# Nanobody substitutions against an antibiotic biosynthesis monooxygenase

An aspartate on a helix stands out at this site, where it pairs with arginines from the starting nanobody. It belongs to the target, an antibiotic biosynthesis monooxygenase from Pseudonocardiaceae. All structures and binding effects described here are computed, not measured.

Target sequence: MAVRMTLTMQVGTTDADEFITRCRPAADYAATVEGCLGQAITARDLADGVTEFVITSDWTDRESFHRFETSEEQDRVTAPLAALRRSARMELAEIGAQQ

Starting nanobody: QVQLVESGGGLVQAGDSLRLSCAASGRPIFNRSMGWFRQALGKEREFVAVINGLTNDTYYTDSVKGRFTISRDNAKNTVYLQMNSLKPEDTAVYYCARAEGMTSEILTEESDYAYWGQGTQVTVSS

This is the structural model for those sequences.
Amino acid sequence: MAVRMTLTMQVGTTDADEFITRCRPAADYAATVEGCLGQAITARDLADGVTEFVITSDWTDRESFHRFETSEEQDRVTAPLAALRRSARMELAEIGAQQ
Amino acid sequence: QVQLVESGGGLVQAGDSLRLSCAASGRPIFNRSMGWFRQALGKEREFVAVINGLTNDTYYTDSVKGRFTISRDNAKNTVYLQMNSLKPEDTAVYYCARAEGMTSEILTEESDYAYWGQGTQVTVSS
Repeated sequence: MAVRMTLTMQVGTTDADEFITRCRPAADYAATVEGCLGQAITARDLADGVTEFVITSDWTDRESFHRFETSEEQDRVTAPLAALRRSARMELAEIGAQQ
Repeated sequence: QVQLVESGGGLVQAGDSLRLSCAASGRPIFNRSMGWFRQALGKEREFVAVINGLTNDTYYTDSVKGRFTISRDNAKNTVYLQMNSLKPEDTAVYYCARAEGMTSEILTEESDYAYWGQGTQVTVSS
């Protein structure tokens, strides 16, 4: 069953331009991985100088996502993002439960 | 090839404080839940504390709430357990643990963790 990862991250608004620049290598890596069906990123400003980034990526199955998410290359390309973000949350949901 | 090395254990008296450290190597700890477990002589290993790798939320077993604080320093790849107001019943080998995948859920079960340190002994005399 295909799955969608939704990763929501809070970043200081003054860091938002740098943050999205740092997202490109991570997006490029994900696009090369077997099982990646697509990805998107959106952003919006919240109160108190926070910009919220939402990254979604779709995968052929949970195992494909797990192999990607635990890979050493994923650690390497995402470390610069982790250094800028204040917090994050992640949801993983099966695609095909939509009405 | 994640390695976790605990330190800071020792013999102390009831009411004392200790700070345990867990130095991780091989892979970074960002995005990963990090936990502390303990095993008293003759008992099964039990959950103590967790810090979630994404949300930074913390959770503690009831017997240590208000006395123990888990924290981490991603730059040093290190997790800490500050233990205050120690009691003889806190005597145990304390283990650091790391989850393999990322999640926003609070992970309190031994089976949630893939990597374990060798442990550090904490002994609290009355």

Numbering is sequential along each chain, not by an antibody scheme. The nanobody's CDR1 loop lies against the target's helical face around that aspartate, D75, while CDR2 and CDR3 reach the target strand at A88 to M90. Every substitution is in the nanobody, and each mutant is compared with the parent sequence, the best design so far.

## G101→K/M102→L

In CDR3, G101 grazes target E69 and T70, while M102 rests on target E69 and M90 and hydrogen-bonds to E69 through its backbone. Does G101→K/M102→L weaken predicted binding?

Result: No, it is predicted to strengthen it, and this mutant becomes the parent sequence. K101 only brushes E69, and L102 keeps just the backbone bond. Binder R32 loses its salt bridge to E69, but P28 gains target A79, and F30 shifts from target D75 and A79 to L81 and R85. This reseating of CDR1 may explain the gain, though neither substitution can be credited alone.

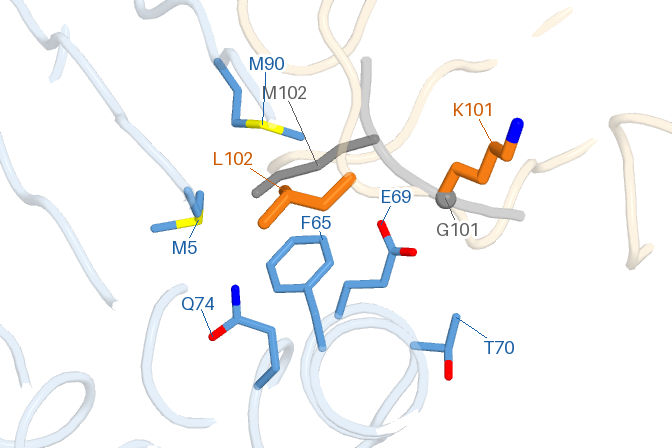
G101→K/M102→L near target E69, T70 and M90, with old side chains gray, new ones orange and target residues blue. In every panel, a dashed line is a polar contact in that particular model; the text goes by what most predictions agree on, which may be fewer bonds.

## N31→W

N31 in CDR1 hydrogen-bonds to target T78 and R85. In what direction, if any, would N31→W move computed binding?

Result: Sharply downward in the prediction, with no reliable pose. A bulky indole probably cannot reproduce the small amide's bonds.

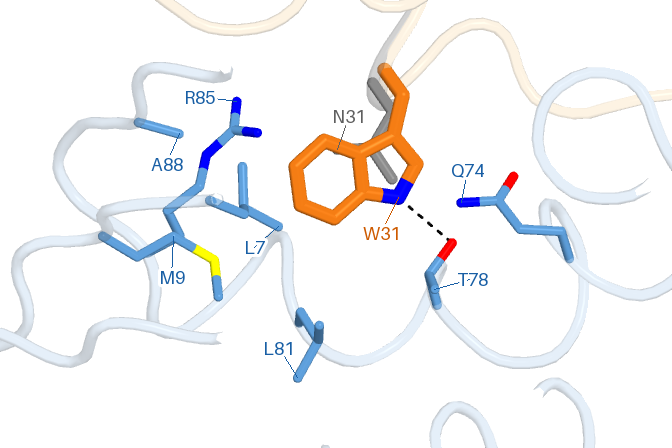
N31→W near target T78, L81 and R85.

## R32→Y/L54→F

R32 in CDR1 forms a salt bridge with target D75 and bonds to the backbone of target E69. L54 in CDR2 lies against target A88, pairing backbone to backbone. Would R32→Y/L54→F be expected to raise or lower binding?

Result: It is predicted to lower it greatly. No dependable pose emerges. Losing the charge opposite D75 is a plausible cause, but the phenylalanine could contribute.

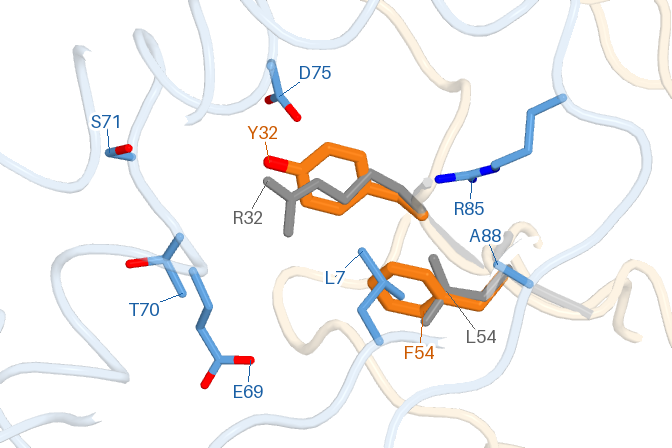
R32→Y/L54→F laid onto the earlier pose, near target E69, D75 and A88.

## R27→K/L102→Q

R27 in CDR1 bonds to the backbone of target T70 and S71, leans on E72 and pairs with D75. L102 has its backbone bond to target E69. Is the target predicted to be bound less tightly after R27→K/L102→Q?

Result: Yes, much less tightly, as modelled. Q102 adds hydrogen bonds to the target's E69 backbone and Q74, but K27 merely skims T70, and CDR1's contacts shift. Lysine keeps the charge yet may lack the bonding geometry of arginine; the two effects cannot be separated.

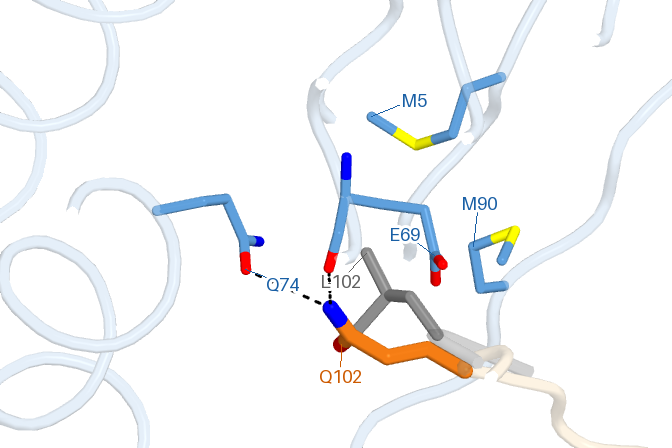
L102→Q near target E69, Q74 and M90.

## P28→L/S104→A

P28 in CDR1 sits on target D75 and A79. S104 in CDR3 touches target R89 and bonds to the M90 backbone. Would you expect P28→L/S104→A to help the nanobody engage the target?

Result: No, it should hinder engagement severely, and the pose becomes uncertain. Losing either proline's rigidity or serine's hydroxyl could be responsible.

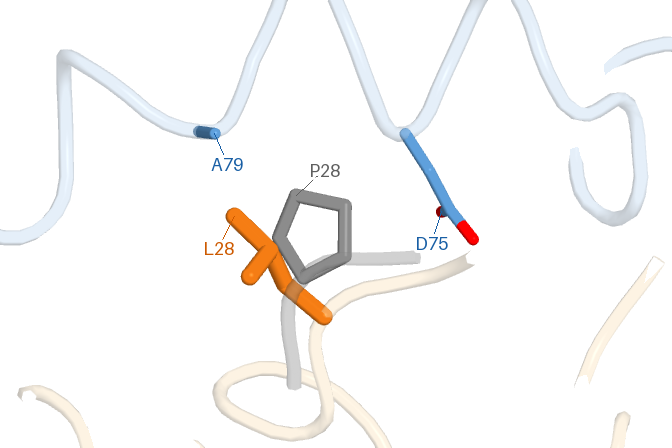
P28→L beside target D75 and A79.

## L54→V

L54 contacts target A88 through both packing and a backbone hydrogen bond. Is L54→V a favourable change for modelled binding?

Result: Yes, it is predicted to be favourable, and it joins the parent sequence. V54 packs along target A88, R89 and M90, and binder F30 regains target A79. Broader packing apparently outweighs the lost hydrogen bonds, from binder positions 54 and 55 to A88 and from N31 to target T78.

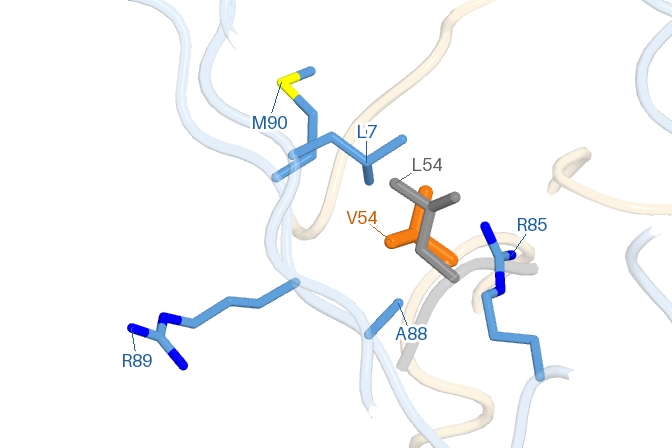
L54→V beside target A88, R89 and M90.

## F30→W

F30 in CDR1 covers target T78, A79, L81, A82 and R85. Does F30→W weaken computed binding?

Result: Yes, the prediction is that it does. W30 covers the same residues, but binder R27 and P28 lose packing on target D75 and A79, respectively. The larger ring may nudge its neighbours away.

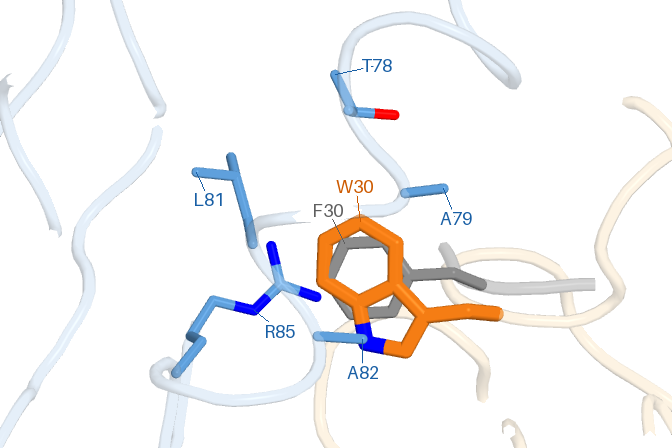
F30→W against target T78, A79, L81, A82 and R85.

## N31→T/R32→A

N31 now bonds to target R85, while R32 holds target D75 and the E69 backbone. Which way, if any, would N31→T/R32→A move predicted binding?

Result: Steeply downward, by computation, leaving no trustworthy pose. Both replacements probably fall short of their polar partners, though their shares of the loss are unknown.

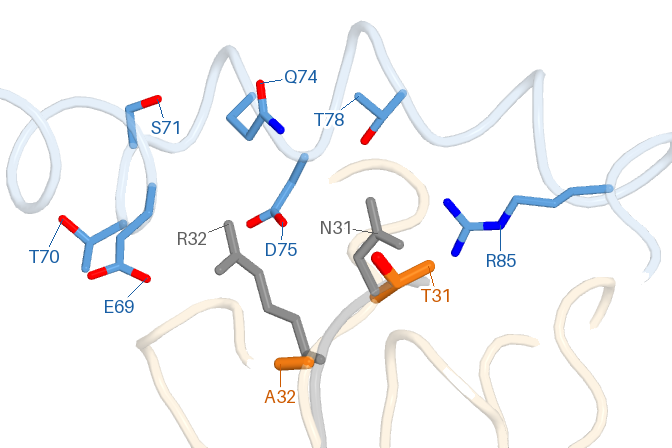
N31→T/R32→A laid onto the earlier pose, near target E69, D75 and R85.

## R27→N/V54→Y

R27 reaches target T70, S71, E72 and D75, the last through a salt bridge. V54 lies along target A88 to M90. Would R27→N/V54→Y be expected to raise or lower binding?

Result: It is predicted to raise it, so both substitutions enter the parent sequence. N27 hydrogen-bonds to target D75, R76 and the E72 backbone, and Y54 packs on target L7, A88 and M90. Binder Q1 gains a bond to E72, P28 reaches R76 and N31 regains target T78, although F30 loses some packing. New polar bonds and wider nonpolar coverage may both help; neither substitution is tested alone.

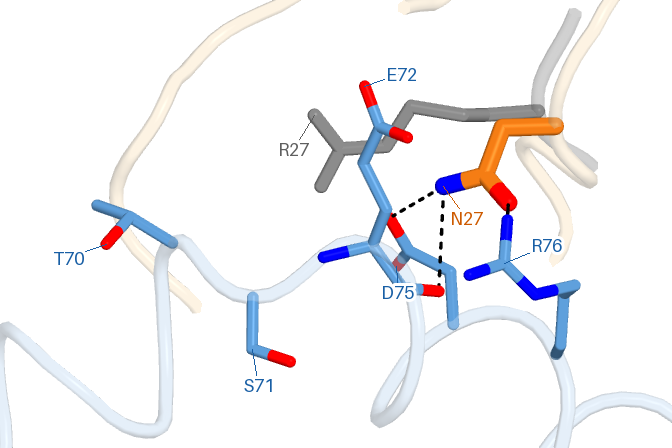
R27→N near target E72, D75 and R76.

## F30→R

F30 now rests on target A79 and A82. Is the target expected to be bound less tightly after F30→R?

Result: Yes, far less tightly in the model. The nanobody adopts another pose, with R30 just grazing target D17. A charged side chain probably suits the alanine patch poorly.

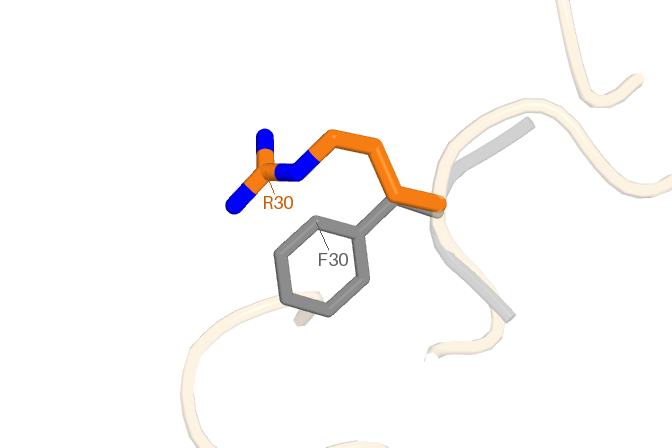
F30→R, with the old binder laid onto the new pose and no target residue close enough to draw.

## E100→G

E100 in CDR3 leans on target T70. Should E100→G help the nanobody engage the target?

Result: No, it is expected to hinder engagement badly. G100 makes no lasting target contact. That modest loss hardly explains the drop, so glycine may also loosen the loop.

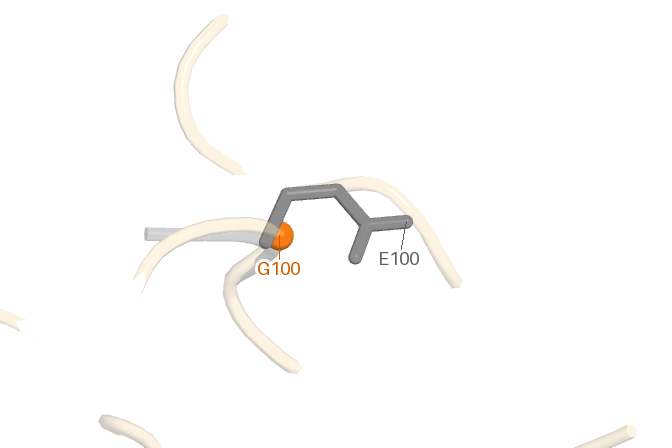
E100→G, with the old binder laid onto the new pose and no target residue within drawing range.

## R32→E

R32 still pairs with target D75 and bonds to the E69 backbone. Is R32→E favourable for computed binding?

Result: No, it is predicted to be highly unfavourable, and no convincing pose is found. Glutamate would put a negative charge beside the acidic D75 and E69. Every mutant lacking R32 fares badly, suggesting that its charge and hydrogen bonding matter.

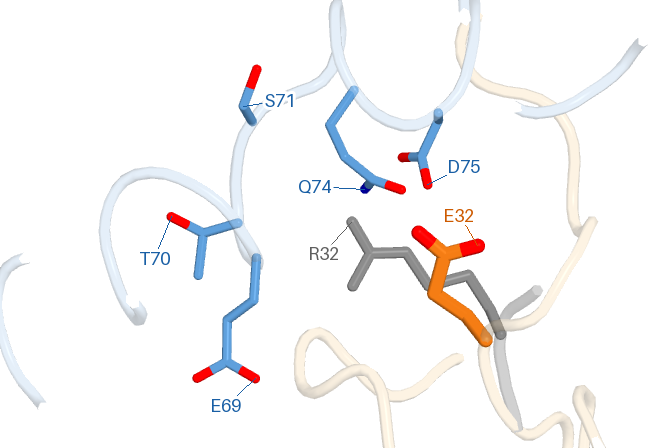
R32→E laid onto the earlier pose, near target E69 and D75.

## S104→Y

S104 hydrogen-bonds to the backbone of target M90. Does S104→Y weaken modelled binding?

Result: Yes, heavily, according to the prediction, which gives no reliable pose. Tyrosine keeps a hydroxyl but probably holds it too far out to bond to the strand.

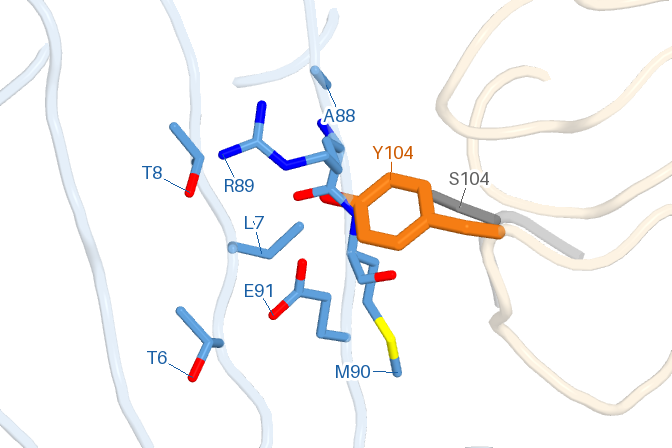
S104→Y laid onto the earlier pose, near target R89, M90 and E91.

## N27→F

N27 bonds to target D75, R76 and the E72 backbone. In what direction, if any, would N27→F move predicted binding?

Result: Downward, as computed. F27 scarcely reaches D75, while binder Q1 loses E72 and P28 loses R76. Added packing by binder F30 and T55 seems unable to replace the hydrogen bonds.

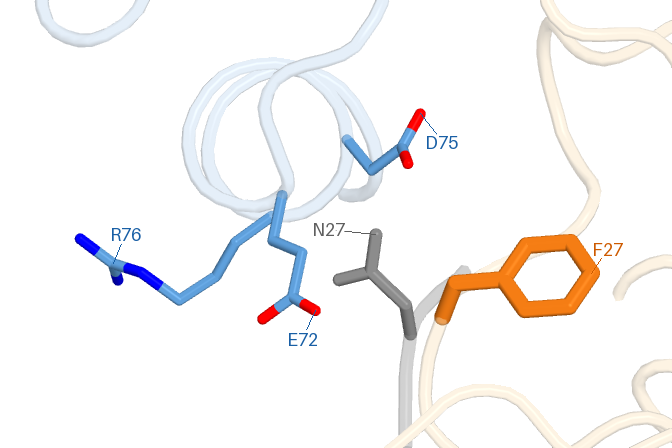
N27→F near target E72, D75 and R76.

## S104→D

S104 offers its hydroxyl to the target's M90 backbone. Would S104→D be predicted to raise or lower binding?

Result: It is expected to lower it greatly, and the pose is unresolved. Aspartate is small but cannot ordinarily donate a hydrogen bond. Together with the alanine and tyrosine mutants, this suggests a need for a short donor.

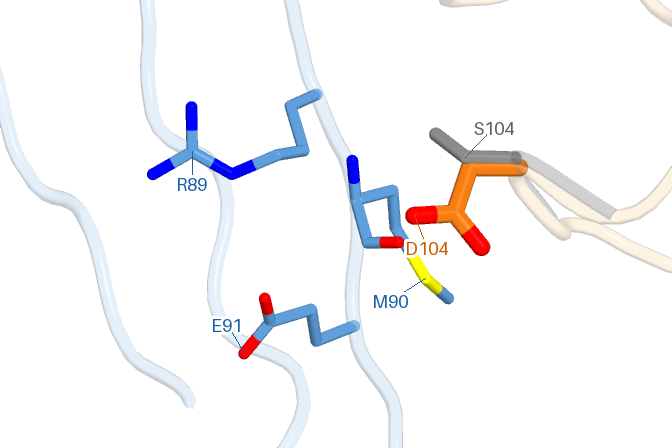
S104→D beside target R89, M90 and E91.

## Y54→F/L102→Y

Y54 covers target L7, A88 and M90. L102 now packs on target E69 and Q74, keeping its backbone bond to E69. Is the target predicted to be bound less tightly after Y54→F/L102→Y?

Result: Yes, the modelled binding is much weaker. The nanobody relocates, placing F54 near target I20 and R24 and Y102 near target D17 and A43. A ring at 102 may crowd the original site, but losing the hydroxyl at 54 could also matter.

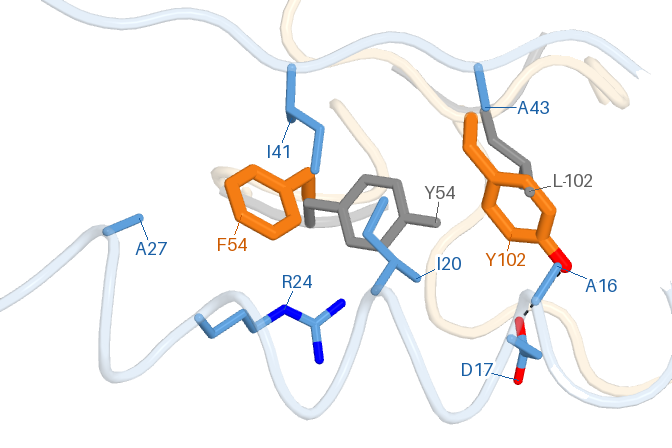
Y54→F/L102→Y, with the old binder laid onto the new pose, near target D17, I20, R24 and A43.

## N31→D

N31 bonds to target T78 and R85. Would you expect N31→D to help engagement?

Result: No, it should hinder it markedly, with no credible pose remaining. Although aspartate might pair with R85, it lacks the amide's donor group. Asparagine's particular size and bonding pattern may explain why tryptophan and threonine mutants also suffer.

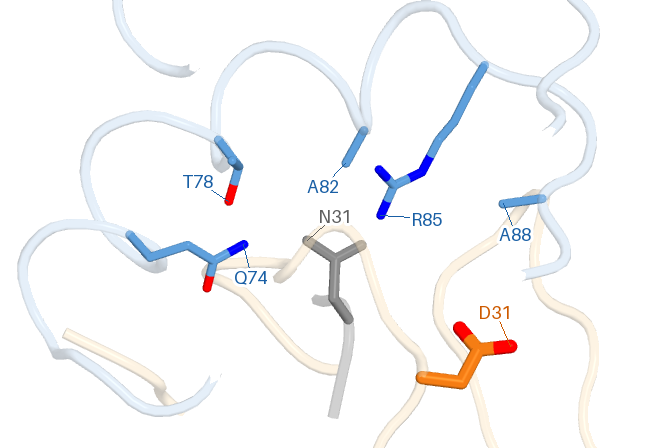
N31→D near target T78 and R85.

## G53→R/L102→A

G53 in CDR2 bonds through its backbone to target R85, and L102 sits against target E69 and Q74. Is G53→R/L102→A a favourable change?

Result: No, it is computed to be very unfavourable, and the nanobody cannot be placed with confidence. Arginine might crowd or repel R85, while alanine would give up packing; either could be the cause.

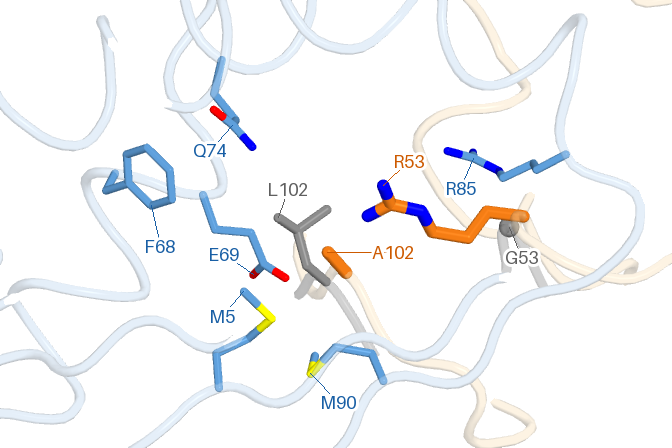
G53→R/L102→A near target E69, Q74 and R85.

## G53→F/L102→F

G53 contacts target R85 without needing a side chain, while L102 uses both backbone and side chain around target E69. Does G53→F/L102→F weaken computed binding?

Result: Yes, a large loss is predicted. In a different pose, binder F53 has no persistent contact, and F102 lies near target I20, I41 and A43. Either ring may be too bulky for the original arrangement.

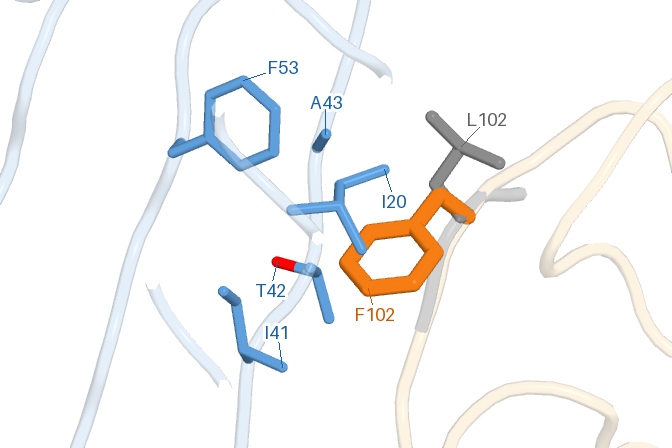
L102→F, with the old binder laid onto the new pose, near target I20, I41 and A43.

## The final design

The best design carries R27→N/L54→Y/G101→K/M102→L. It is predicted to bind far better than the start, through a confidently modelled interface.

Final sequence: QVQLVESGGGLVQAGDSLRLSCAASGNPIFNRSMGWFRQALGKEREFVAVINGYTNDTYYTDSVKGRFTISRDNAKNTVYLQMNSLKPEDTAVYYCARAEKLTSEILTEESDYAYWGQGTQVTVSS

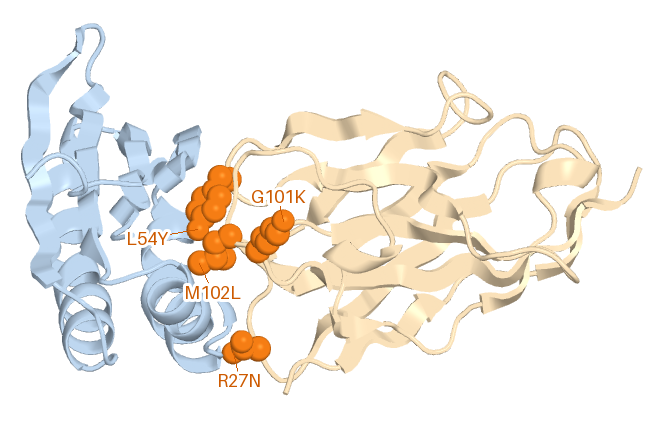
The final complex, with the target pale blue, the binder pale orange and side chains that differ from the start as orange spheres.

## What does this target want from a binder?

The predictions favour precise polar contacts around target D75. Binder R32 and R98 form salt bridges with it, and a hydrogen-bonding residue at 27, asparagine in the best design, engages it too. Binder N31 links target T78 and R85, while S104 supplies a short donor to the target's M90 backbone.

For packing, the predictions favour phenylalanine at binder position 30, beside P28, over target A79 and A82. Position 54 suits a side chain that spreads along the target strand, as valine and tyrosine do. E100 is worth keeping, and so, on evidence from paired substitutions only, are G53 and L102.

The changes to avoid are an acid at 31, 32 or 104, a large ring at 27, 31 or 104, tryptophan or arginine at 30, and glycine at 100. Mutants with rings at 102 leave the modelled site altogether, though always alongside another substitution.